# Designing a minibinder for the ribonuclease P protein

The target was the ribonuclease P protein component from Thiodictyon.

Target sequence: MGDAGQFKRVFAKPQRFDGGGFLVVARANGLGRARLGLAISKRCCSRAVDRNKLKRIARESFRARAQRLPAVDVVMLCAPKAKQLTNPELFSGLDRAWQKVLGKIWVDS

Starting binder sequence: EEELERLMEEVGAKGPKAGTRLYERALAFVKSRGMDPDLIEEFEELAAFDPSPDSLAFYAMVLLQEYRRWKKANQ

Modelled complex:
Amino acid sequence: MGDAGQFKRVFAKPQRFDGGGFLVVARANGLGRARLGLAISKRCCSRAVDRNKLKRIARESFRARAQRLPAVDVVMLCAPKAKQLTNPELFSGLDRAWQKVLGKIWVDS
Amino acid sequence: EEELERLMEEVGAKGPKAGTRLYERALAFVKSRGMDPDLIEEFEELAAFDPSPDSLAFYAMVLLQEYRRWKKANQ
């Protein structure tokens, strides 16, 4: 049980991780659970159906790992190469990013 | 350059407690500099969905980091 979020004096800087087709940005949140936000622009991915696919993959990947992740807020942005990647490659990129997130020490207090 | 660095430093130091004001300042800053309006819209949707000051401080920092990347790509 962590109460560290109530003591925070200095806002921790977000950390950026290469997720293949995604840029994964995270920061410690002090809430005891991971949360996901998506910011996938038309400039990065112009077709709505493709943006919805990317959002679905991101949500599924996050849901599969959410209980094992540290208490971080995550914003995922689209990387330009996302349109070059298959669905399995998109998931694999996110899995690599999650491993790096798990390898970090998240200081919120 | 100096304005960006000062704003990012302030978000990092004051974040959760002044997050709403700092997010509004960050948003105005990147809009005034002509940043990608599609990306700005996505952040506005995130902020509307979770407008807590803590989340807004986080969104402010991500937005400013993306502005820095965007500015370098356009030099």
């Amino acid at each position: 049980m962590g109460d560290a979020g109530q003591f925070k004096r200095v806002f921790a800087k977000p950390q950026r991780f290469d997720g293949g087709g995604f840029l994964v940005v995270a920061r410690a949140n002090g809430l005891g659970r991971a949360r996901l936000g998506l910011a996938i622009s038309k400039r990065c991915c112009s077709r709505a159906v493709d943006r919805n696919k990317l959002k679905r993959i991101a949500r599924e990947s996050f849901r599969a790992r959410a209980q094992r992740l540290p208490a971080v807020d995550v914003v995922m942005l689209c990387a330009p190469k996302a349109k070059q990647l298959t669905n399995p490659e998109l998931f694999s990129g996110l899995d690599r990013a999650w491993q790096k997130v798990l390898g970090k020490i998240w200081v919120d207090s | 350059e100096e304005e960006l660095e000062r704003l990012m430093e302030e978000v990092g130091a004051k974040g959760p407690k002044a997050g709403t004001r700092l997010y509004e300042r960050a948003l105005a800053f990147v809009k005034s500099r002509g940043m990608d309006p599609d990306l700005i819209e996505e952040f506005e949707e995130l902020a509307a969905f979770d407008p807590s000051p803590d989340s807004l401080a986080f969104y402010a920092m991500v937005l400013l980091q993306e502005y820095r990347r965007w500015k370098k790509a356009n030099q």

Every structure and binding outcome here was predicted by computation, and none was measured.

## Facing the target's strands

Carrying L46N/A57V, the binder was predicted to interact far more weakly than the reference, the best design so far and at this point the starting one. Binder L46, in helix 3, had rested against target G37 and V75, while A57 in helix 4 had no lasting contact. The variant had no reliable bound structure. Putting a polar amide on a nonpolar patch could explain that, but so could the bulkier valine.

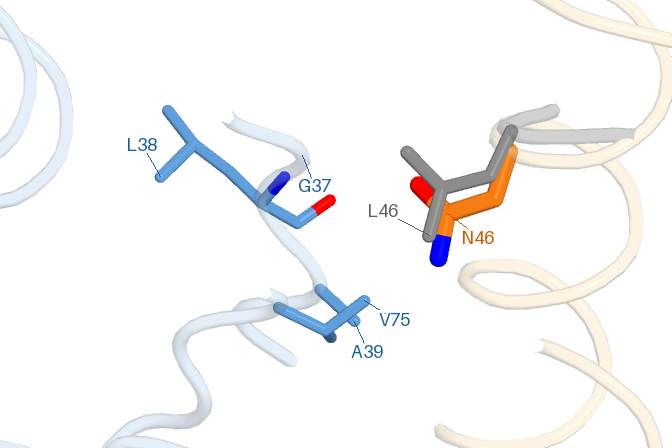
L46N, overlaid on the earlier design's pose near target G37 and V75, with the old side chain gray, the new one orange and target residues blue. Throughout, dashed lines are the polar contacts of just the one model drawn; the discussion ignores those that don't recur across predictions.

The verdict on F43Y/Y59I was a large predicted setback. Binder F43 had lain against target A39 and L77, and Y59 against target V75. One mutation brought a hydroxyl to a greasy surface and the other removed a ring. Either may be why the model could no longer place the binder.

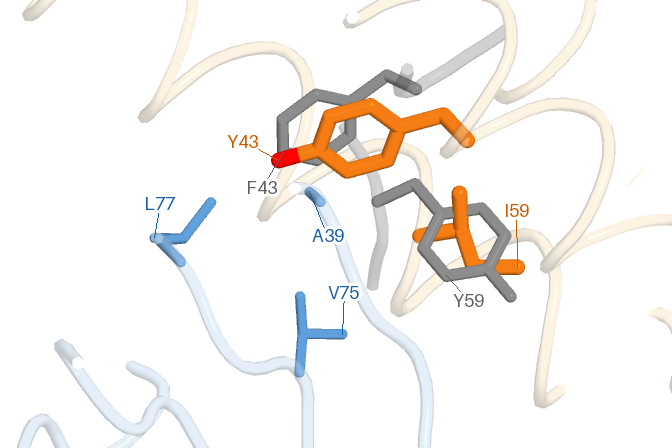
F43Y/Y59I beside target A39, V75 and L77.

Seemingly, the G12E/I40V/D54G variant's predicted affinity was about the same as the reference's. Binder D54, early in helix 4, had made a salt bridge and a backbone hydrogen bond with target R27, and glycine kept neither. Binder position 12 only grazed the target, and position 40 stayed clear. The salt bridge thus looked dispensable, but the starting design remained the reference.

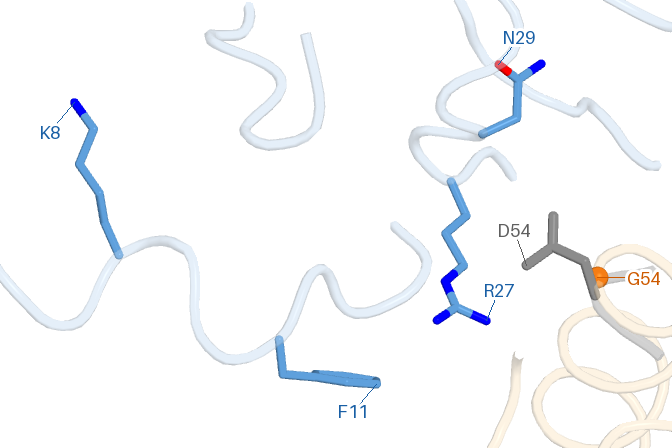
D54G near target F11 and R27.

## Helix 3 and its neighbours

The E42M/D50H variant's computed affinity decreased sharply, and no convincing complex emerged. Binder E42 in helix 3 had leaned on target A39, and D50, in the following loop, had paired with target R35. Both mutations removed negative charge facing a target rich in arginine and lysine, a plausible cost that could not be divided between them.

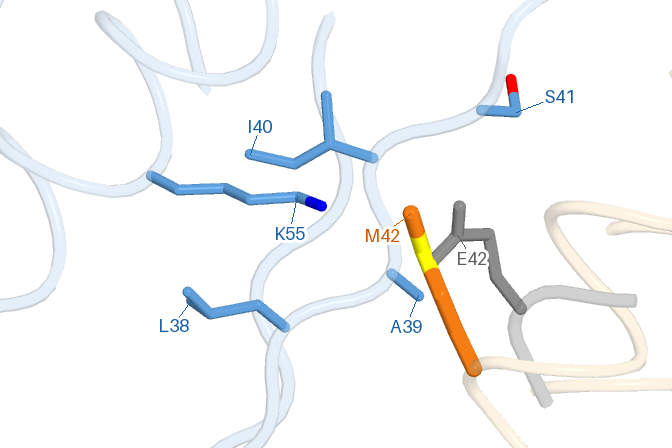
E42M near target A39, I40, S41 and K55.

Now, when it came to V11I/L39V, modelled binding got much worse. Binder V11 in helix 1 had only brushed target F11, whereas L39 in helix 3 had sat against target A39 and S41. Valine is shorter than leucine and less suited to a helix, making position 39 the likelier cause, though there was no trustworthy structure to check.

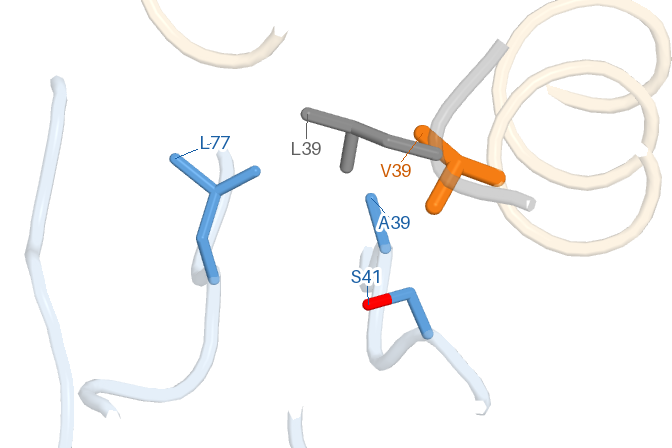
L39V beside target A39, S41 and L77.

With A57V/F58I, binding was expected to be far poorer. Binder F58 in helix 4 had spread across target P14, V25, A26, R27, D73 and V75, and the variant found no dependable docking position. A branched isoleucine may cover that surface badly. However, A57V had now appeared in two steep declines and could have contributed to both.

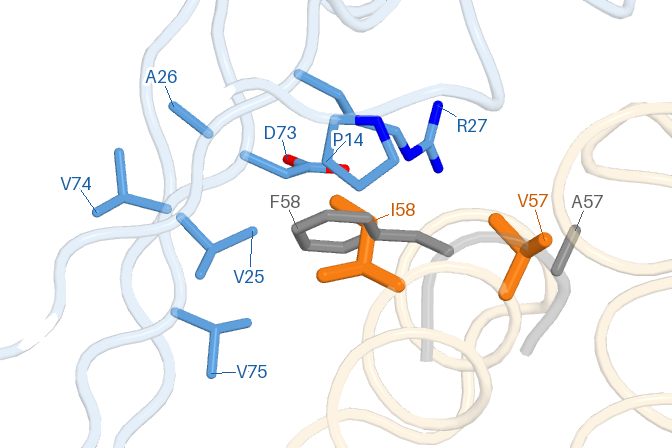
A57V/F58I near target P14, V25, R27 and V75.

Carrying G15F/E42M, the binder formed a much weaker predicted interaction than the reference, again without a credible placement. Binder G15, in a loop, had skimmed target F11, and a large ring there might crowd the target or distort the loop. Equally, E42M again removed the acid beside target A39.

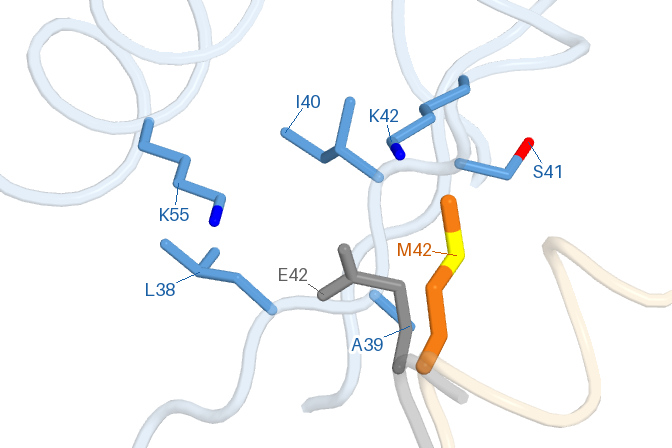
E42M, overlaid on the earlier design's pose near target A39, K42 and K55.

## Along helix 4

For D36N/E66M, the prediction was a setback. Binder E66 in helix 4 had touched target L77 and formed a salt bridge with target R16, and methionine kept only the L77 contact. In the loop before helix 3, binder N36 settled against target R43, while D38 gained a hydrogen bond to the backbone of target K42. Those gains apparently did not repay the loss of two acids.

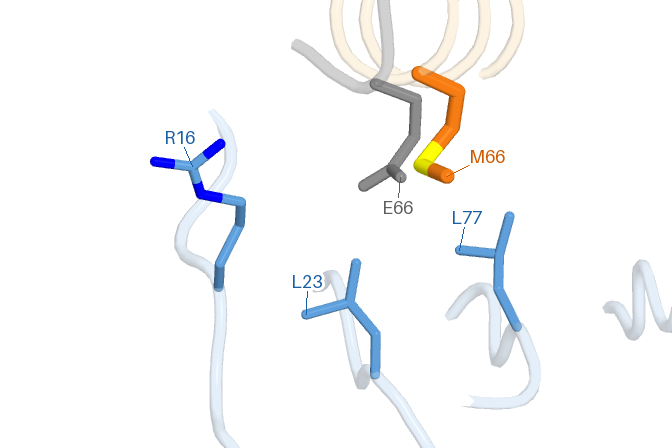
E66M beside target R16, L23 and L77.

The L22H/V62I/K71A variant's affinity appeared higher than the reference's in the prediction. Binder V62 in helix 4 had scarcely reached target V25 and L77, but isoleucine, one carbon larger, pressed against both and against V75. Binder F43 also reached target V75, and S55 hydrogen-bonded to target R27 as D54 lost its salt bridge. Positions 22 and 71 made no lasting contact, so fuller nonpolar packing at 62 was the likeliest explanation. All three mutations entered the new reference.

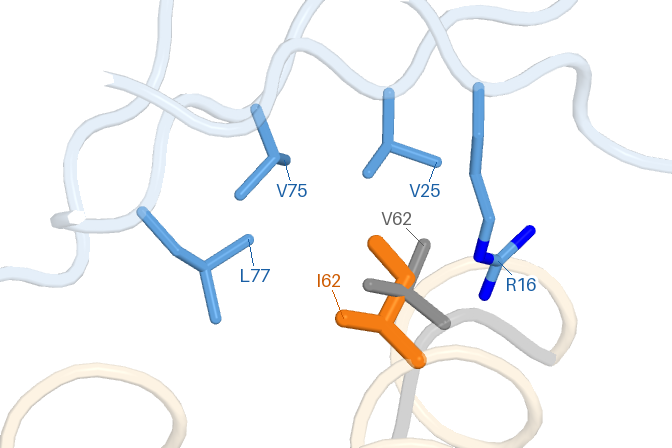
V62I beside target V25, V75 and L77.

The F58M/Q65N variant's predicted affinity decreased. Binder M58 touched the same target residues as the ring had, but N65, shorter than glutamine, lost a hydrogen bond to target R16. The salt bridge from binder D38 to target K42 also went, as did the contact of binder L46 with target V75. Shorter reach at 65 or a more flexible side chain at 58 could have been responsible.

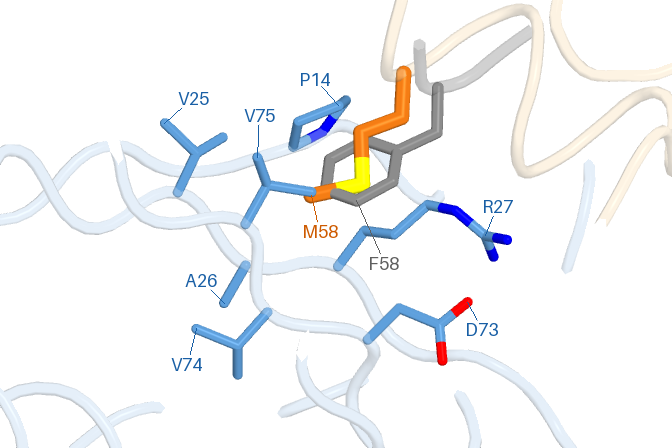
F58M near target P14, V25, R27 and V75.

## Helix ends and loops

As for D38Q/L39G, computed binding got far worse, leaving no reliable complex. Early in helix 3, binder D38 had paired with target K42, and L39 had covered target A39 and S41. Glutamine removed the charge, while glycine removed the packing side chain and may have loosened the helix. Both variants that shortened L39 had now fared badly.

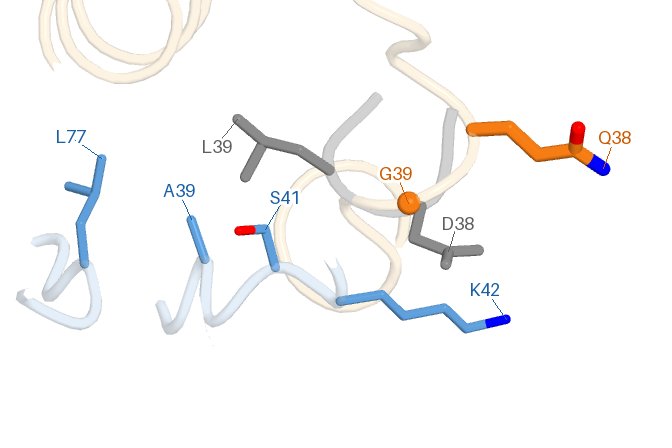
D38Q/L39G near target A39, S41 and K42.

With M35F/D54G, binding was expected to be better. Binder F35, in a loop, had no lasting target contact, like the methionine before it, and position 54 just grazed target R27 before and after. Binder L39 gained target L77, while the salt bridges from binder D38 to target K42 and from binder E42 to target K55 disappeared. These contacts did not clearly explain the gain. Both mutations were carried into the reference.

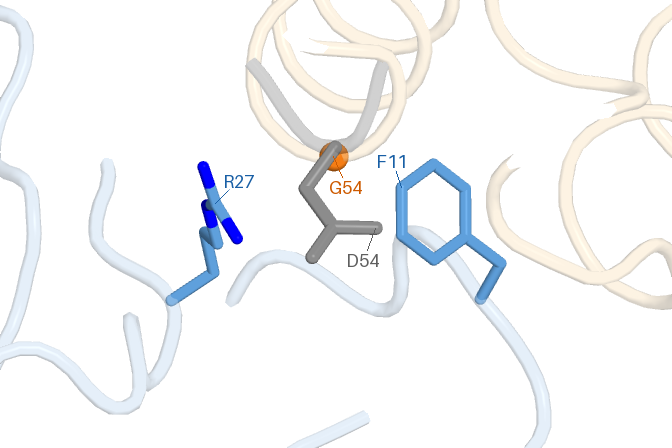
D54G near target F11 and R27.

Carrying G15V/M61E, the binder shifted on the target and formed a far weaker predicted interaction than the reference. Binder M61 in helix 4 had rested on target P14, and glutamate gave up that contact, perhaps because a charge suits proline's nonpolar ring poorly. Binder L39, F43 and S55 lost contacts too, despite gains at D38 and F49. Position 15 stayed off the target, but replacing its glycine may have strained the loop.

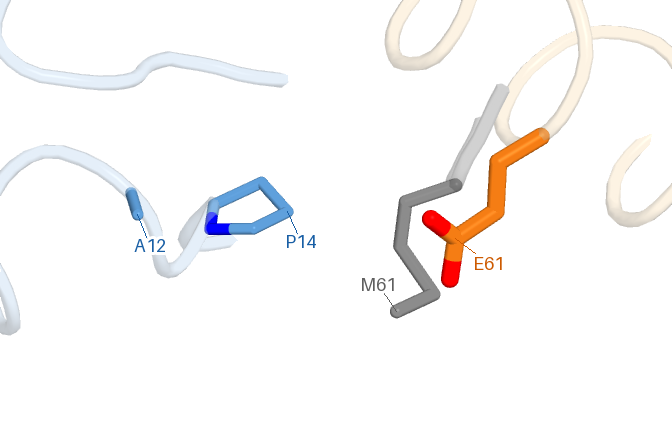
M61E near target A12 and P14.

## Helix 1 and the sheet-facing residues

The summary for V11I/H22N was a predicted improvement, and this variant became the reference. Binder V11 had brushed target A12, yet neither I11 nor N22, in helix 2, held a steady target contact, so the interface offered no explanation. Since V11I was tolerated here, L39V looked more responsible for their earlier joint decline, although the background had changed.

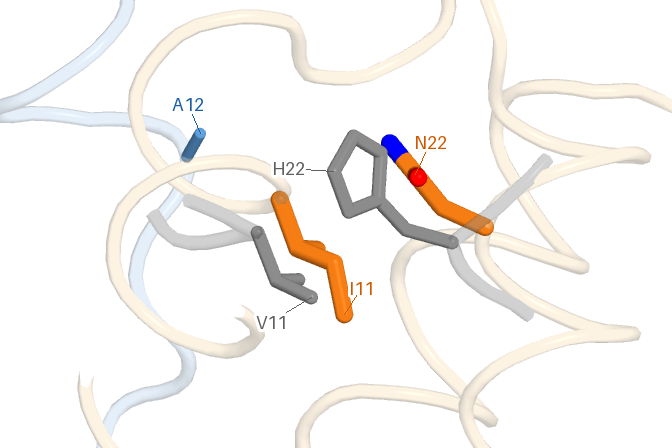
V11I/H22N, with target A12.

Seemingly, the L7I/G12E variant's computed affinity matched the reference's. In helix 1, binder I7 stayed away from the target and E12 only skimmed target R9, V10 and F11. Binder I11 and A57 picked up target F11, and D38 reached target S41. These added contacts brought no evident benefit, and the reference stood.

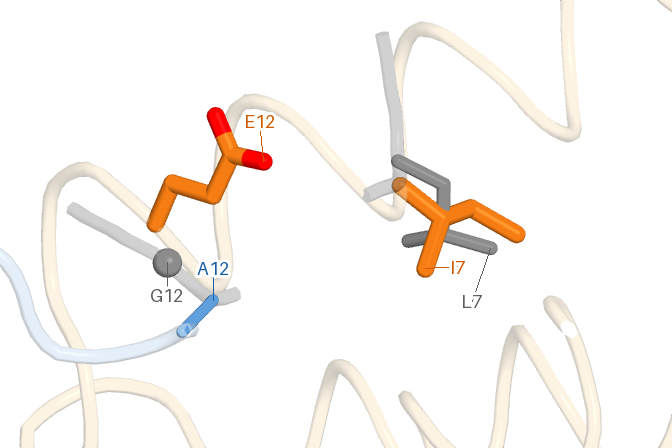
L7I/G12E, with target A12.

The F43I/F58M variant's predicted affinity decreased greatly. Binder I43 kept target A39 but lost V75, and M58 lost target A26 and D73. Binder Y59 also left target V75, and E42 left target I40. The salt bridges to target K42 and K55 returned, and binder G12 gained a backbone hydrogen bond to target K13, but these apparently could not make up for two missing rings.

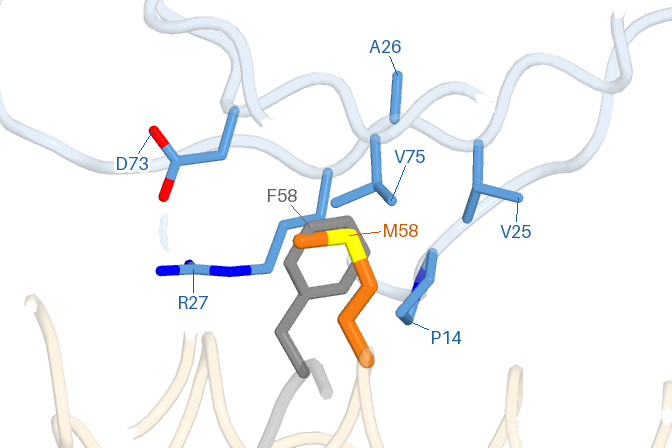
F58M near target P14, A26, D73 and V75.

## The whole interface

The best design overall came from the V11I/H22N variant and differed from the start by V11I/L22N/M35F/D54G/V62I/K71A. It was predicted to bind far better than the starting design, with a confidently modelled interface.

Final binder sequence: EEELERLMEEIGAKGPKAGTRNYERALAFVKSRGFDPDLIEEFEELAAFDPSPGSLAFYAMILLQEYRRWAKANQ

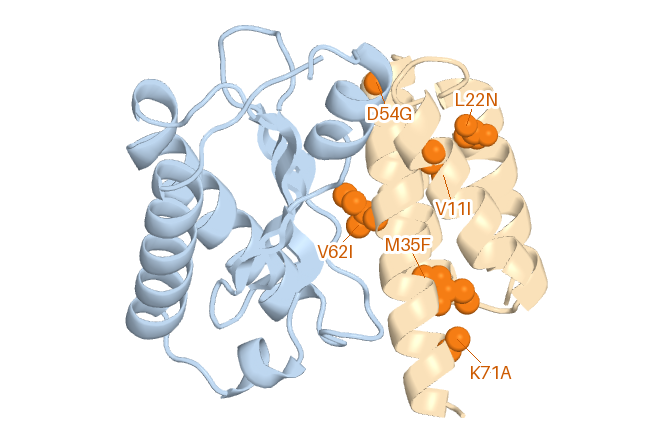
The final complex, with the target pale blue, the binder pale orange and the side chains that differ from the start as orange spheres.

The predictions favored a binder whose helices 3 and 4 covered the target's strands with large nonpolar side chains. Binder F58 spanned the surface from target P14 to V75, and I62 filled in against target V25 and V75. Binder F43, L46 and Y59 also converged on target V75, while L39 covered target A39, S41 and L77, and M61 covered target P14.

Around that patch, they favored polar partners for the target's arginines: an acid at binder position 50 for target R35, and E66 with Q65 for target R16. The acid at 54 was expendable, and in the final model the backbone of binder G54 hydrogen-bonded to target R27.

The changes to avoid were replacing the phenylalanines at binder positions 43 and 58, shortening L39, and making 46 or 61 polar. Removing the acids at 38, 42, 50 or 66, or enlarging G15 or A57, also accompanied predicted losses. Because every variant combined mutations, each of these preferences remained an inference.